# Substitutions in a minibinder against a GNAT family N-acetyltransferase

The target, a GNAT family N-acetyltransferase from Actinomycetes: MGMSVTISAATDHDAEQILKLQYLCYQGEAELYGDYSIAPLTQTLAELRAELAAGCVLVARLGEEVVGSVRGAAGPEGTAVISGMIVHPRMQRHGLGGRLLAAVEARLAGEGATRFRLATGHRNEGNLRLYRKWGYVQVAGEQVTRKLTLVTLEKEPERETAASGAREGAPAEAALATSR

The starting minibinder, 71 residues long: MTLREFLEAVEDPEIMEFAYQELLKLRGGGTREALERLVAEAERRMREKGLSESYRRSVKRIIRSVFEDMR

The predicted pose of the binder on its target:
Amino acid sequence: MGMSVTISAATDHDAEQILKLQYLCYQGEAELYGDYSIAPLTQTLAELRAELAAGCVLVARLGEEVVGSVRGAAGPEGTAVISGMIVHPRMQRHGLGGRLLAAVEARLAGEGATRFRLATGHRNEGNLRLYRKWGYVQVAGEQVTRKLTLVTLEKEPERETAASGAREGAPAEAALATSR
Amino acid sequence: MTLREFLEAVEDPEIMEFAYQELLKLRGGGTREALERLVAEAERRMREKGLSESYRRSVKRIIRSVFEDMR
């Protein structure tokens, strides 16, 4: 009888585990771009708690352990921003990244979003593969440091029709690569 | 000890957050003086939280170990 991963809204009680996981997951990215001052590594617990209270944050749990998280926020003109996608290295290759992405998209669409936007570093190949698999298309690239170009991707949900076309659940496999 | 190992070793989340943030600042070329300020402030915070002497000693040792690993 194996314990399954569940995805649900984060609460204040999750803040400490989310932050620890966030610091862990971004070590590889910081090393890749030579920059340990990136926002995910410098966010404080107080700042994270404020974001949990203000926005849509989902966690993936294996028992009592937070093994993944993602956040969404409403933006202008129906564009919602997805960020903070983290998956514990030991849970990679289990499709959890895709499940988190689908879950946050559903929540944001339910709140009126007509477009999703996210960003990742140009050398985050696992992230780029995940997002492209899920229908995201690059719309911008901006060099933010000598080593980092931030790639912005967007997705518009397909219009649902009365006769058919209900969007299916998460695809079978996707993972966030956060280690060397 | 690496920063990755640090994140698993220090259980108190507020002490972990503080020490982690300060160690990150030292990664770019921290001095022994900066390390000692970090350790002293960590001790002060741990005392304010009522953390045991044994725990405080362990955390300070861990912080120093991470600093030496970053050199």

The site on the target is mostly helical. Glu16, Leu19, Lys20, Tyr23, Leu24, Gln27 and Gly28 form one stretch, Leu41, Thr42 and Leu45 add further helical surface, and loops supply Tyr36, Gln43 and Thr44. Every structure and every verdict on binding here comes from computation, not experiment.

Each design is built on the best one so far, the incumbent, and compared with it. The first incumbent is the starting sequence, which has no reliable modelled position on the target.

Design 1. Binding after Leu7 to Trp, in the binder's first helix, is predicted to be weaker. Neither version settles on the target, so there are no trustworthy contacts to explain why the bulky indole does worse than leucine. Leu7 stays.

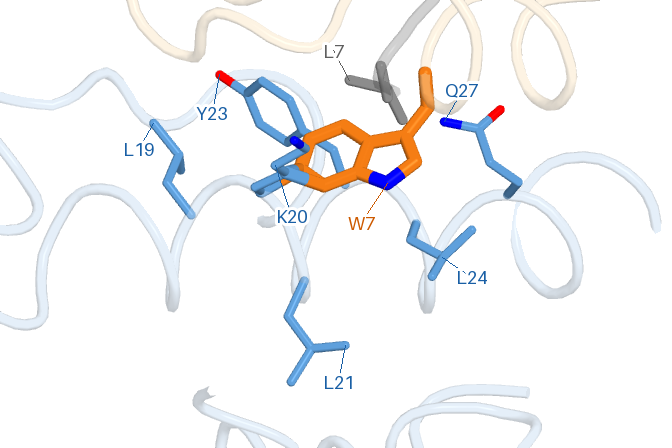
Leu7 to Trp, with the old side chain in gray, the new one in orange, and target residues including Tyr23, Leu24 and Gln27 in blue. Each close-up shows one of several predicted models, with close polar atoms joined by dashes; the description keeps to bonds found in a majority of the models.

Design 2. I'd call Gln21 to Glu, in the binder's second helix, a loser for predicted binding. The substitution keeps the shape but trades a neutral amide for a negative carboxylate. With both placements uncertain, I can't tie the loss to a particular contact, and Gln21 is retained.

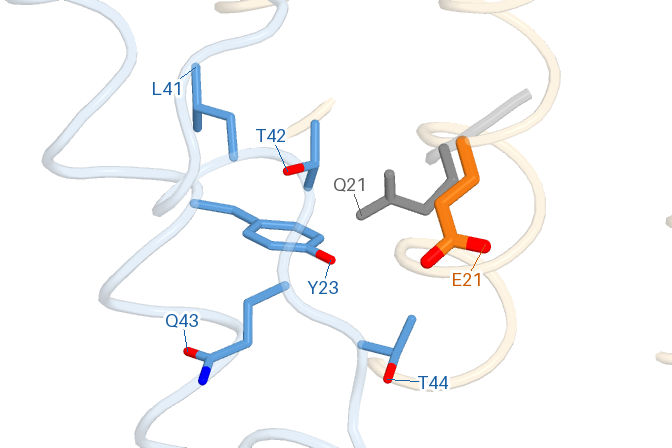
Gln21 to Glu, shown with target Tyr23, Leu41 and Thr42.

Design 3. All told, the variant combining Pro13 to Lys and Gln21 to Val is expected to bind more weakly. The second helix gains a positive charge and a branched hydrophobic side chain, and the binder still finds no definite position. Either substitution could be responsible, and both are dropped.

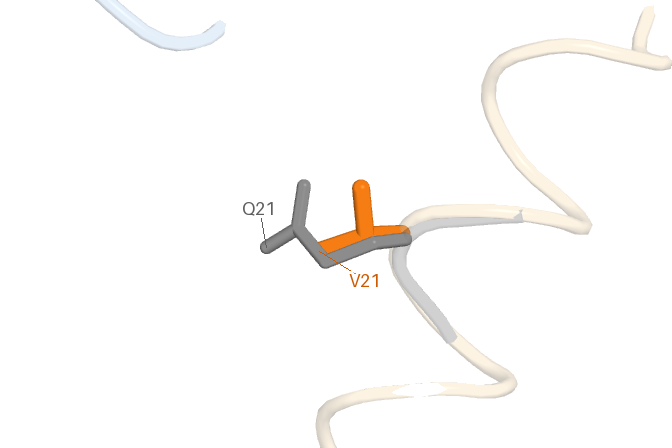
Gln21 to Val, with the old binder laid onto the new pose and no target residue near enough to draw.

Design 4. Relative to the incumbent, Leu3 to Tyr together with Glu8 to Leu strengthens the modelled association. The binder now has a defined position, with its Tyr3 resting against target Tyr36, while Leu8, also in the first helix, makes no lasting contact. The aromatic pairing is a tempting explanation, but removing the charge at position 8 may matter too, and the effects can't be separated. Both go into the new incumbent.

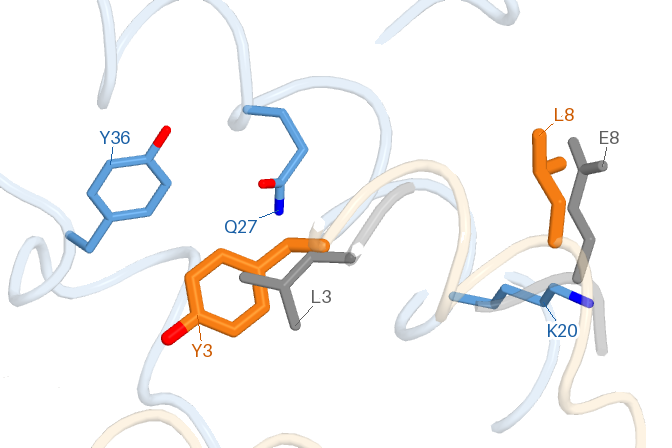
Leu3 to Tyr and Glu8 to Leu, shown with target Lys20, Gln27 and Tyr36.

Design 5. Computed binding after Arg27 to Ile is weaker. In the incumbent, Arg27 reaches from the second helix to lie against target Tyr36; with isoleucine, the binder's placement becomes uncertain. I suspect that a short, branched side chain can't lie along the ring as the long, flexible arginine can. Arg27 stays.

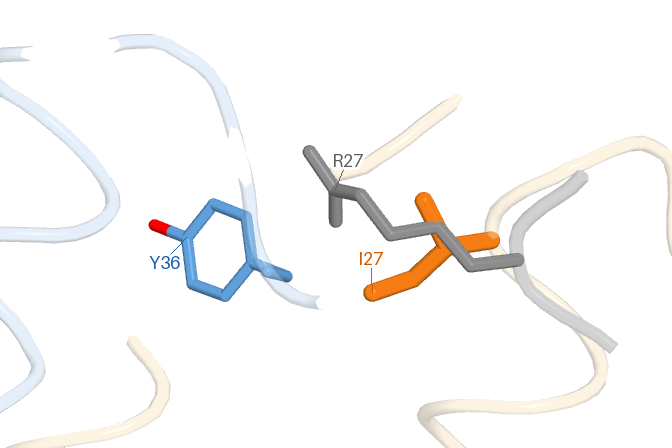
Arg27 to Ile, shown with target Tyr36.

Design 6. Glu17 to Asn is, I'd say, a predicted loser for binding. Glu17, in the second helix, nestles against target Leu19, Thr44 and Leu45, whereas the variant has no dependable docking arrangement. Asparagine is a methylene shorter and may fail to reach those leucines, though the lost charge could also contribute. The incumbent stands.

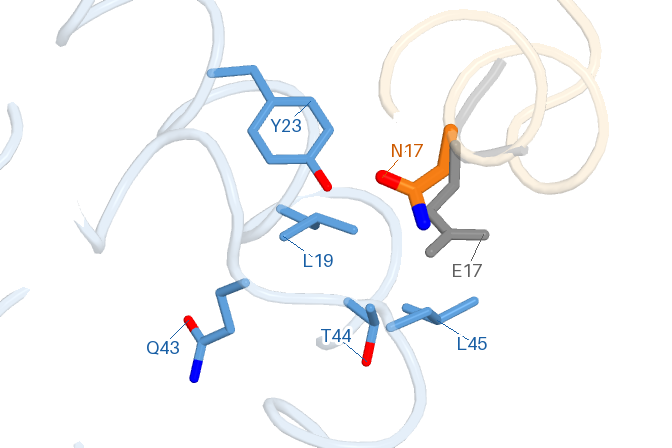
Glu17 to Asn, laid onto the earlier design's pose, with target Leu19, Thr44 and Leu45.

Design 7. Overall, the Leu24 to Lys variant is predicted to bind far more weakly. The binder's Leu24, in the second helix, sits against target Tyr36, and with lysine the complex is no longer well defined. The likely cost is putting a charge that prefers water where a nonpolar side chain covered an aromatic ring. The leucine is kept.

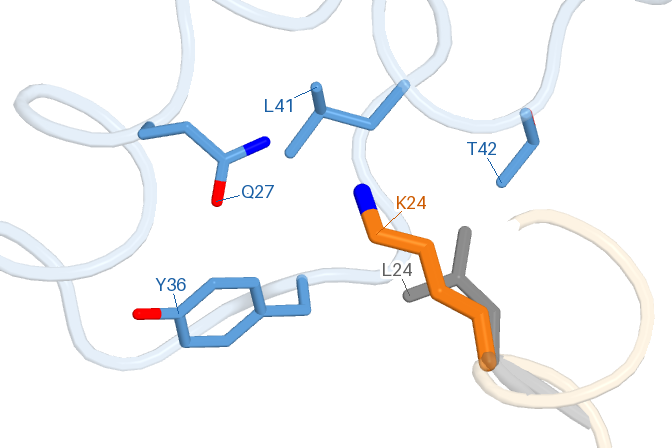
Binder Leu24 to Lys, laid onto the earlier design's pose, with target Gln27, Tyr36, Leu41 and Thr42.

Design 8. Against the incumbent, Tyr3 to Phe with Tyr20 to Gln greatly weakens the computed association. Beforehand, Tyr3 touches target Tyr36, while Tyr20, in the second helix, leans on target Tyr23 and hydrogen-bonds to target Gln27. The variant can't be placed reliably. Losing a whole ring at position 20 looks more drastic than losing a hydroxyl at position 3, but this pair doesn't settle the blame. Neither is carried forward.

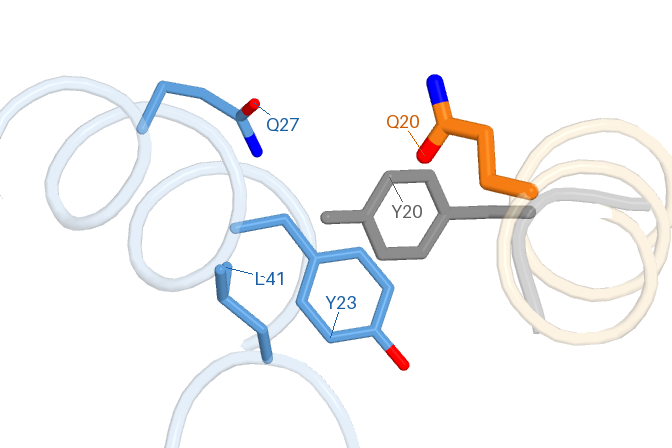
Tyr20 to Gln, laid onto the earlier design's pose, with target Tyr23, Gln27 and Leu41.

Design 9. Binding after Tyr20 to Phe is predicted to be stronger. The hydrogen bond to target Gln27 goes with the hydroxyl, but the ring stays against target Tyr23 and now also meets target Leu41. I infer that nonpolar packing is worth more here than that bond, which may barely repay the cost of stripping water from the hydroxyl. Phe20 joins the incumbent.

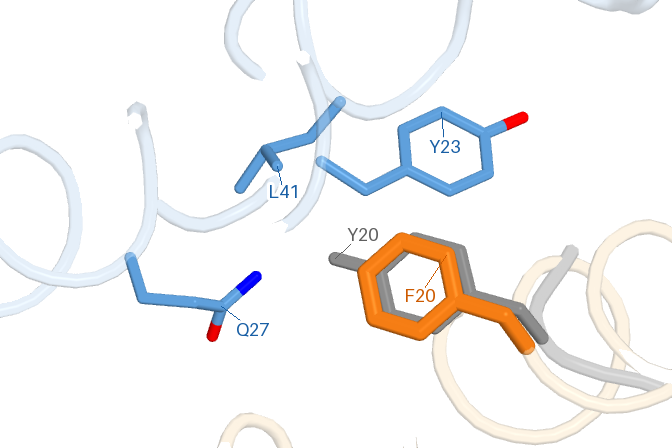
Tyr20 to Phe, shown with target Tyr23, Gln27 and Leu41.

Design 10. I'd count Glu14 to Met as a loss for modelled binding. Neither side chain at this second-helix position holds a steady contact with the target. Binder Gln21 even gains a hydrogen bond to the backbone of target Gln43, so the contacts don't account for the result. Glu14 remains.

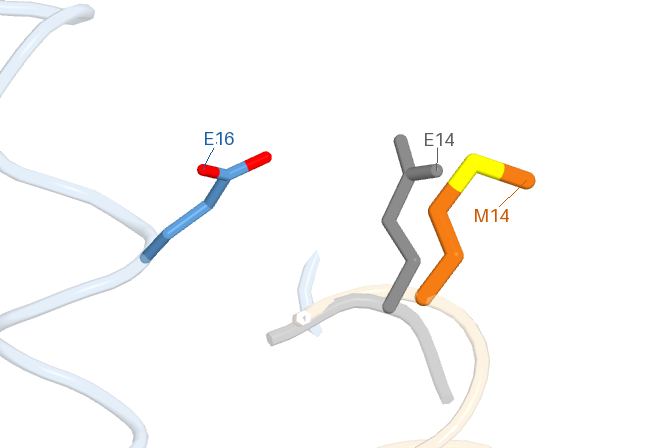
Glu14 to Met, shown with target Glu16.

Design 11. All told, the Phe20 to Met variant is expected to bind much more weakly. Phe20 bridges target Tyr23 and Leu41, and methionine leaves the binder without a clear position. Hydrophobicity alone seems insufficient: tyrosine and phenylalanine both support a defined complex, which suggests that the flat, rigid ring matters. Phe20 stays.

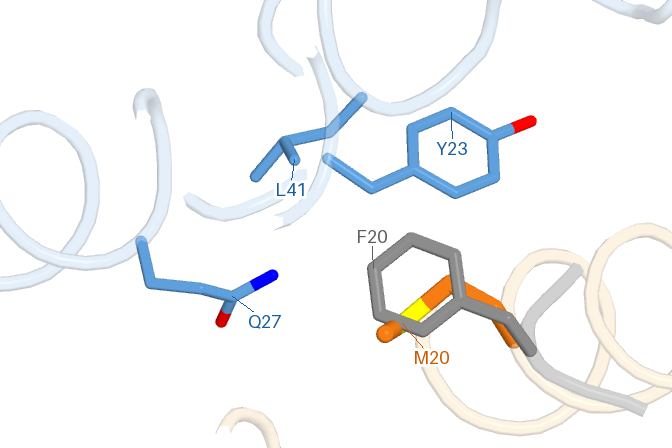
Phe20 to Met, shown with target Tyr23, Gln27 and Leu41.

Design 12. Relative to the incumbent, Met16 to Pro with Arg27 to Lys sharply weakens the predicted association. Met16 lies across target Lys20 and Tyr23, and Arg27 against target Tyr36; the variant has no credible placement. Proline removes a long side chain and a backbone hydrogen-bond donor from the second helix, making it my main suspect, although the lysine isn't tested alone. Both are discarded.

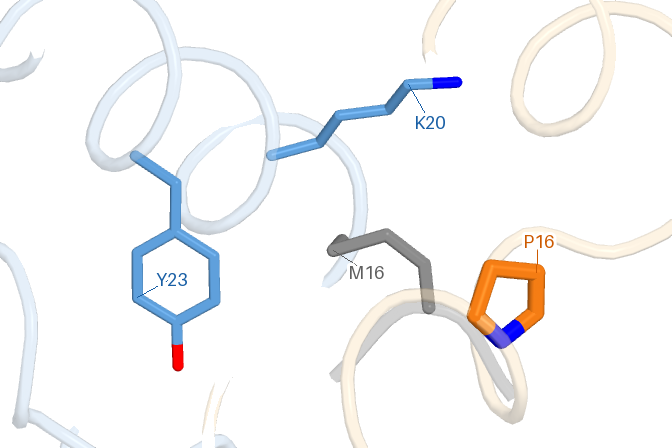
Met16 to Pro, laid onto the earlier design's pose, with target Lys20 and Tyr23.

Design 13. Modelled binding after Val10 to Leu is far weaker. Val10, in the loop between the first two helices, only grazes target Lys20, yet with leucine the whole placement becomes doubtful. So slight a contact doesn't explain so large a loss; perhaps valine helps set the shape of the loop. Val10 is retained.

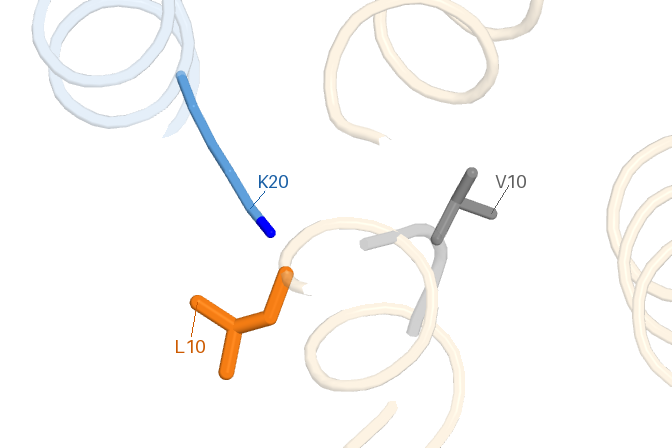
Val10 to Leu, laid onto the earlier design's pose, with target Lys20.

Design 14. I'd call Arg27 to Tyr a loser for predicted binding. Arginine's contact with target Tyr36 disappears, and the new ring finds no consistent partner. Binder Arg4 picks up a contact with target Leu24, apparently too little to compensate. As with isoleucine, a less flexible side chain may struggle to meet the target's ring. The incumbent is unchanged.

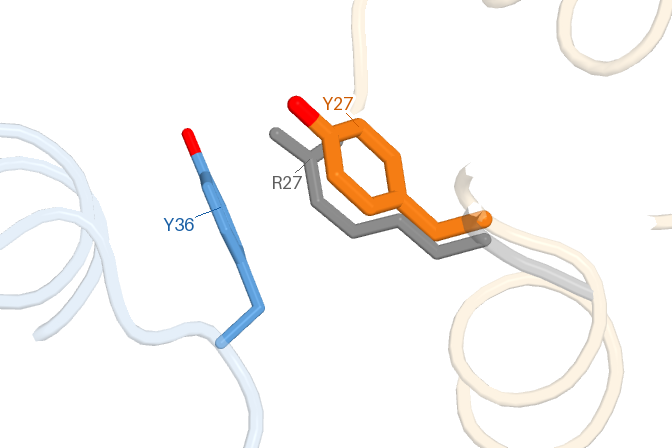
Arg27 to Tyr, shown with target Tyr36.

Design 15. On balance, the Arg27 to Gln variant is computed to bind about as well as the incumbent. Glutamine preserves the packing against target Tyr36, and binder Arg4 again gains a contact with target Leu24. Taken with the isoleucine and tyrosine results, this suggests that position 27 needs a slender, flexible side chain more than a positive charge. With no clear gain, Arg27 stays.

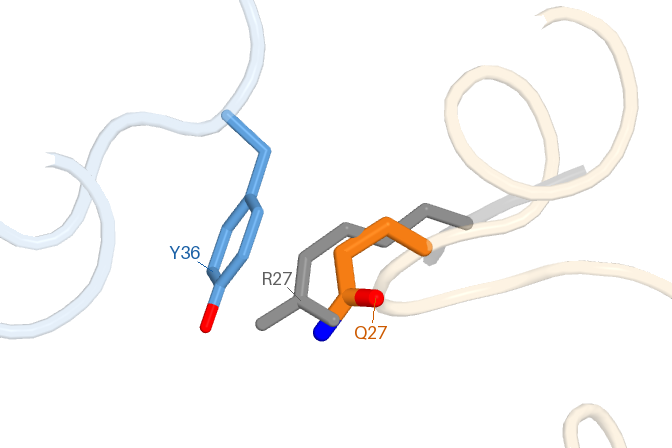
Binder Arg27 to Gln, shown with target Tyr36.

Design 16. Compared with the incumbent, Gln21 to Arg greatly weakens the modelled association. Gln21 hydrogen-bonds to target Tyr23 and the backbone of target Leu41 while touching target Thr42; with arginine, the binder no longer docks convincingly. The longer, charged side chain probably can't reproduce the amide's geometry. The earlier glutamate and valine designs fit a preference for glutamine, though both come from a poorly placed parent and valine arrives with another substitution. Gln21 is kept.

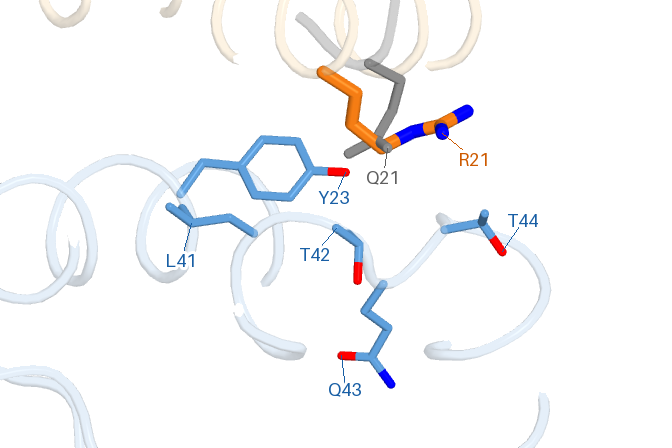
Gln21 to Arg, shown with target Tyr23, Leu41 and Thr42.

Design 17. Binding after Pro13 to Phe is predicted to be far stronger. At the start of the second helix, proline touches only target Glu16. Phenylalanine keeps that contact and extends to target Leu19 and Leu45, presumably burying a hydrophobic patch beyond proline's reach. Phe13 is carried forward.

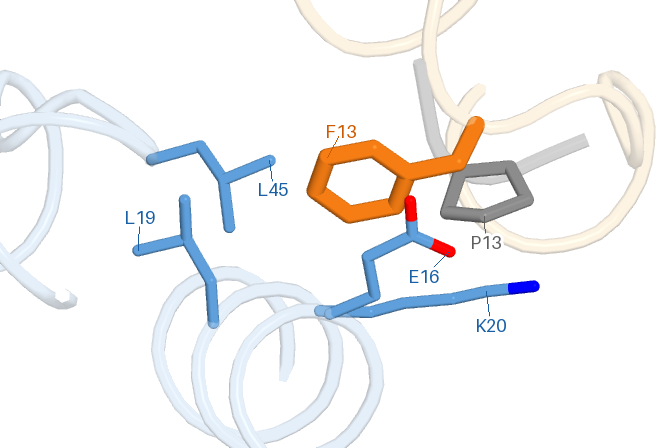
Pro13 to Phe, shown with target Glu16, Leu19, Lys20 and Leu45.

Design 17 is the best overall. It combines Leu3 to Tyr, Glu8 to Leu, Pro13 to Phe and Tyr20 to Phe, has a confidently modelled interface, and is predicted to bind far better than the start.

Its sequence: MTYREFLLAVEDFEIMEFAFQELLKLRGGGTREALERLVAEAERRMREKGLSESYRRSVKRIIRSVFEDMR

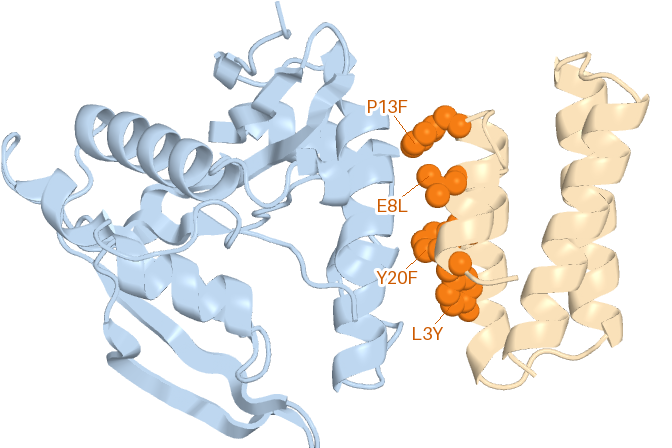
The whole final complex, with the target in pale blue, the binder in pale orange, and side chains that differ from the start as orange spheres.

What the predictions favor for this target is a largely hydrophobic face spread over two helices. The second helix carries most of it, with an aromatic ring at position 13 to cover target Leu19 and Leu45 and another at position 20, preferably without a hydroxyl, against target Tyr23 and Leu41. Nonpolar side chains complete the strip: binder Met16 lies on target Lys20 and Tyr23, and binder Leu24 on target Tyr36 and Leu41.

Alongside that strip, the models favor polar residues of suitable length. In the final complex, binder Glu17 hydrogen-bonds to the backbone of target Leu45, and binder Gln21 to target Tyr23 and the backbone of target Leu41. Binder position 27 accepts a flexible arginine or glutamine against target Tyr36.

The first helix supplies the remaining contacts. Its Tyr3 meets target Tyr36, Arg4 meets target Gln27, and Leu7 fits against target Tyr23, Leu24 and Gln27. Leu8, which has no steady partner when introduced, touches target Leu24 in the final model.

The predictions argue against lysine at binder position 24, losing the ring at 20, a charged residue at 21, the shorter asparagine at 17, isoleucine or tyrosine at 27, tryptophan at 7, and probably proline at 16. They also favor keeping binder Val10 and Glu14, where the substitutions tried cost predicted binding even though those residues make little or no contact with the target.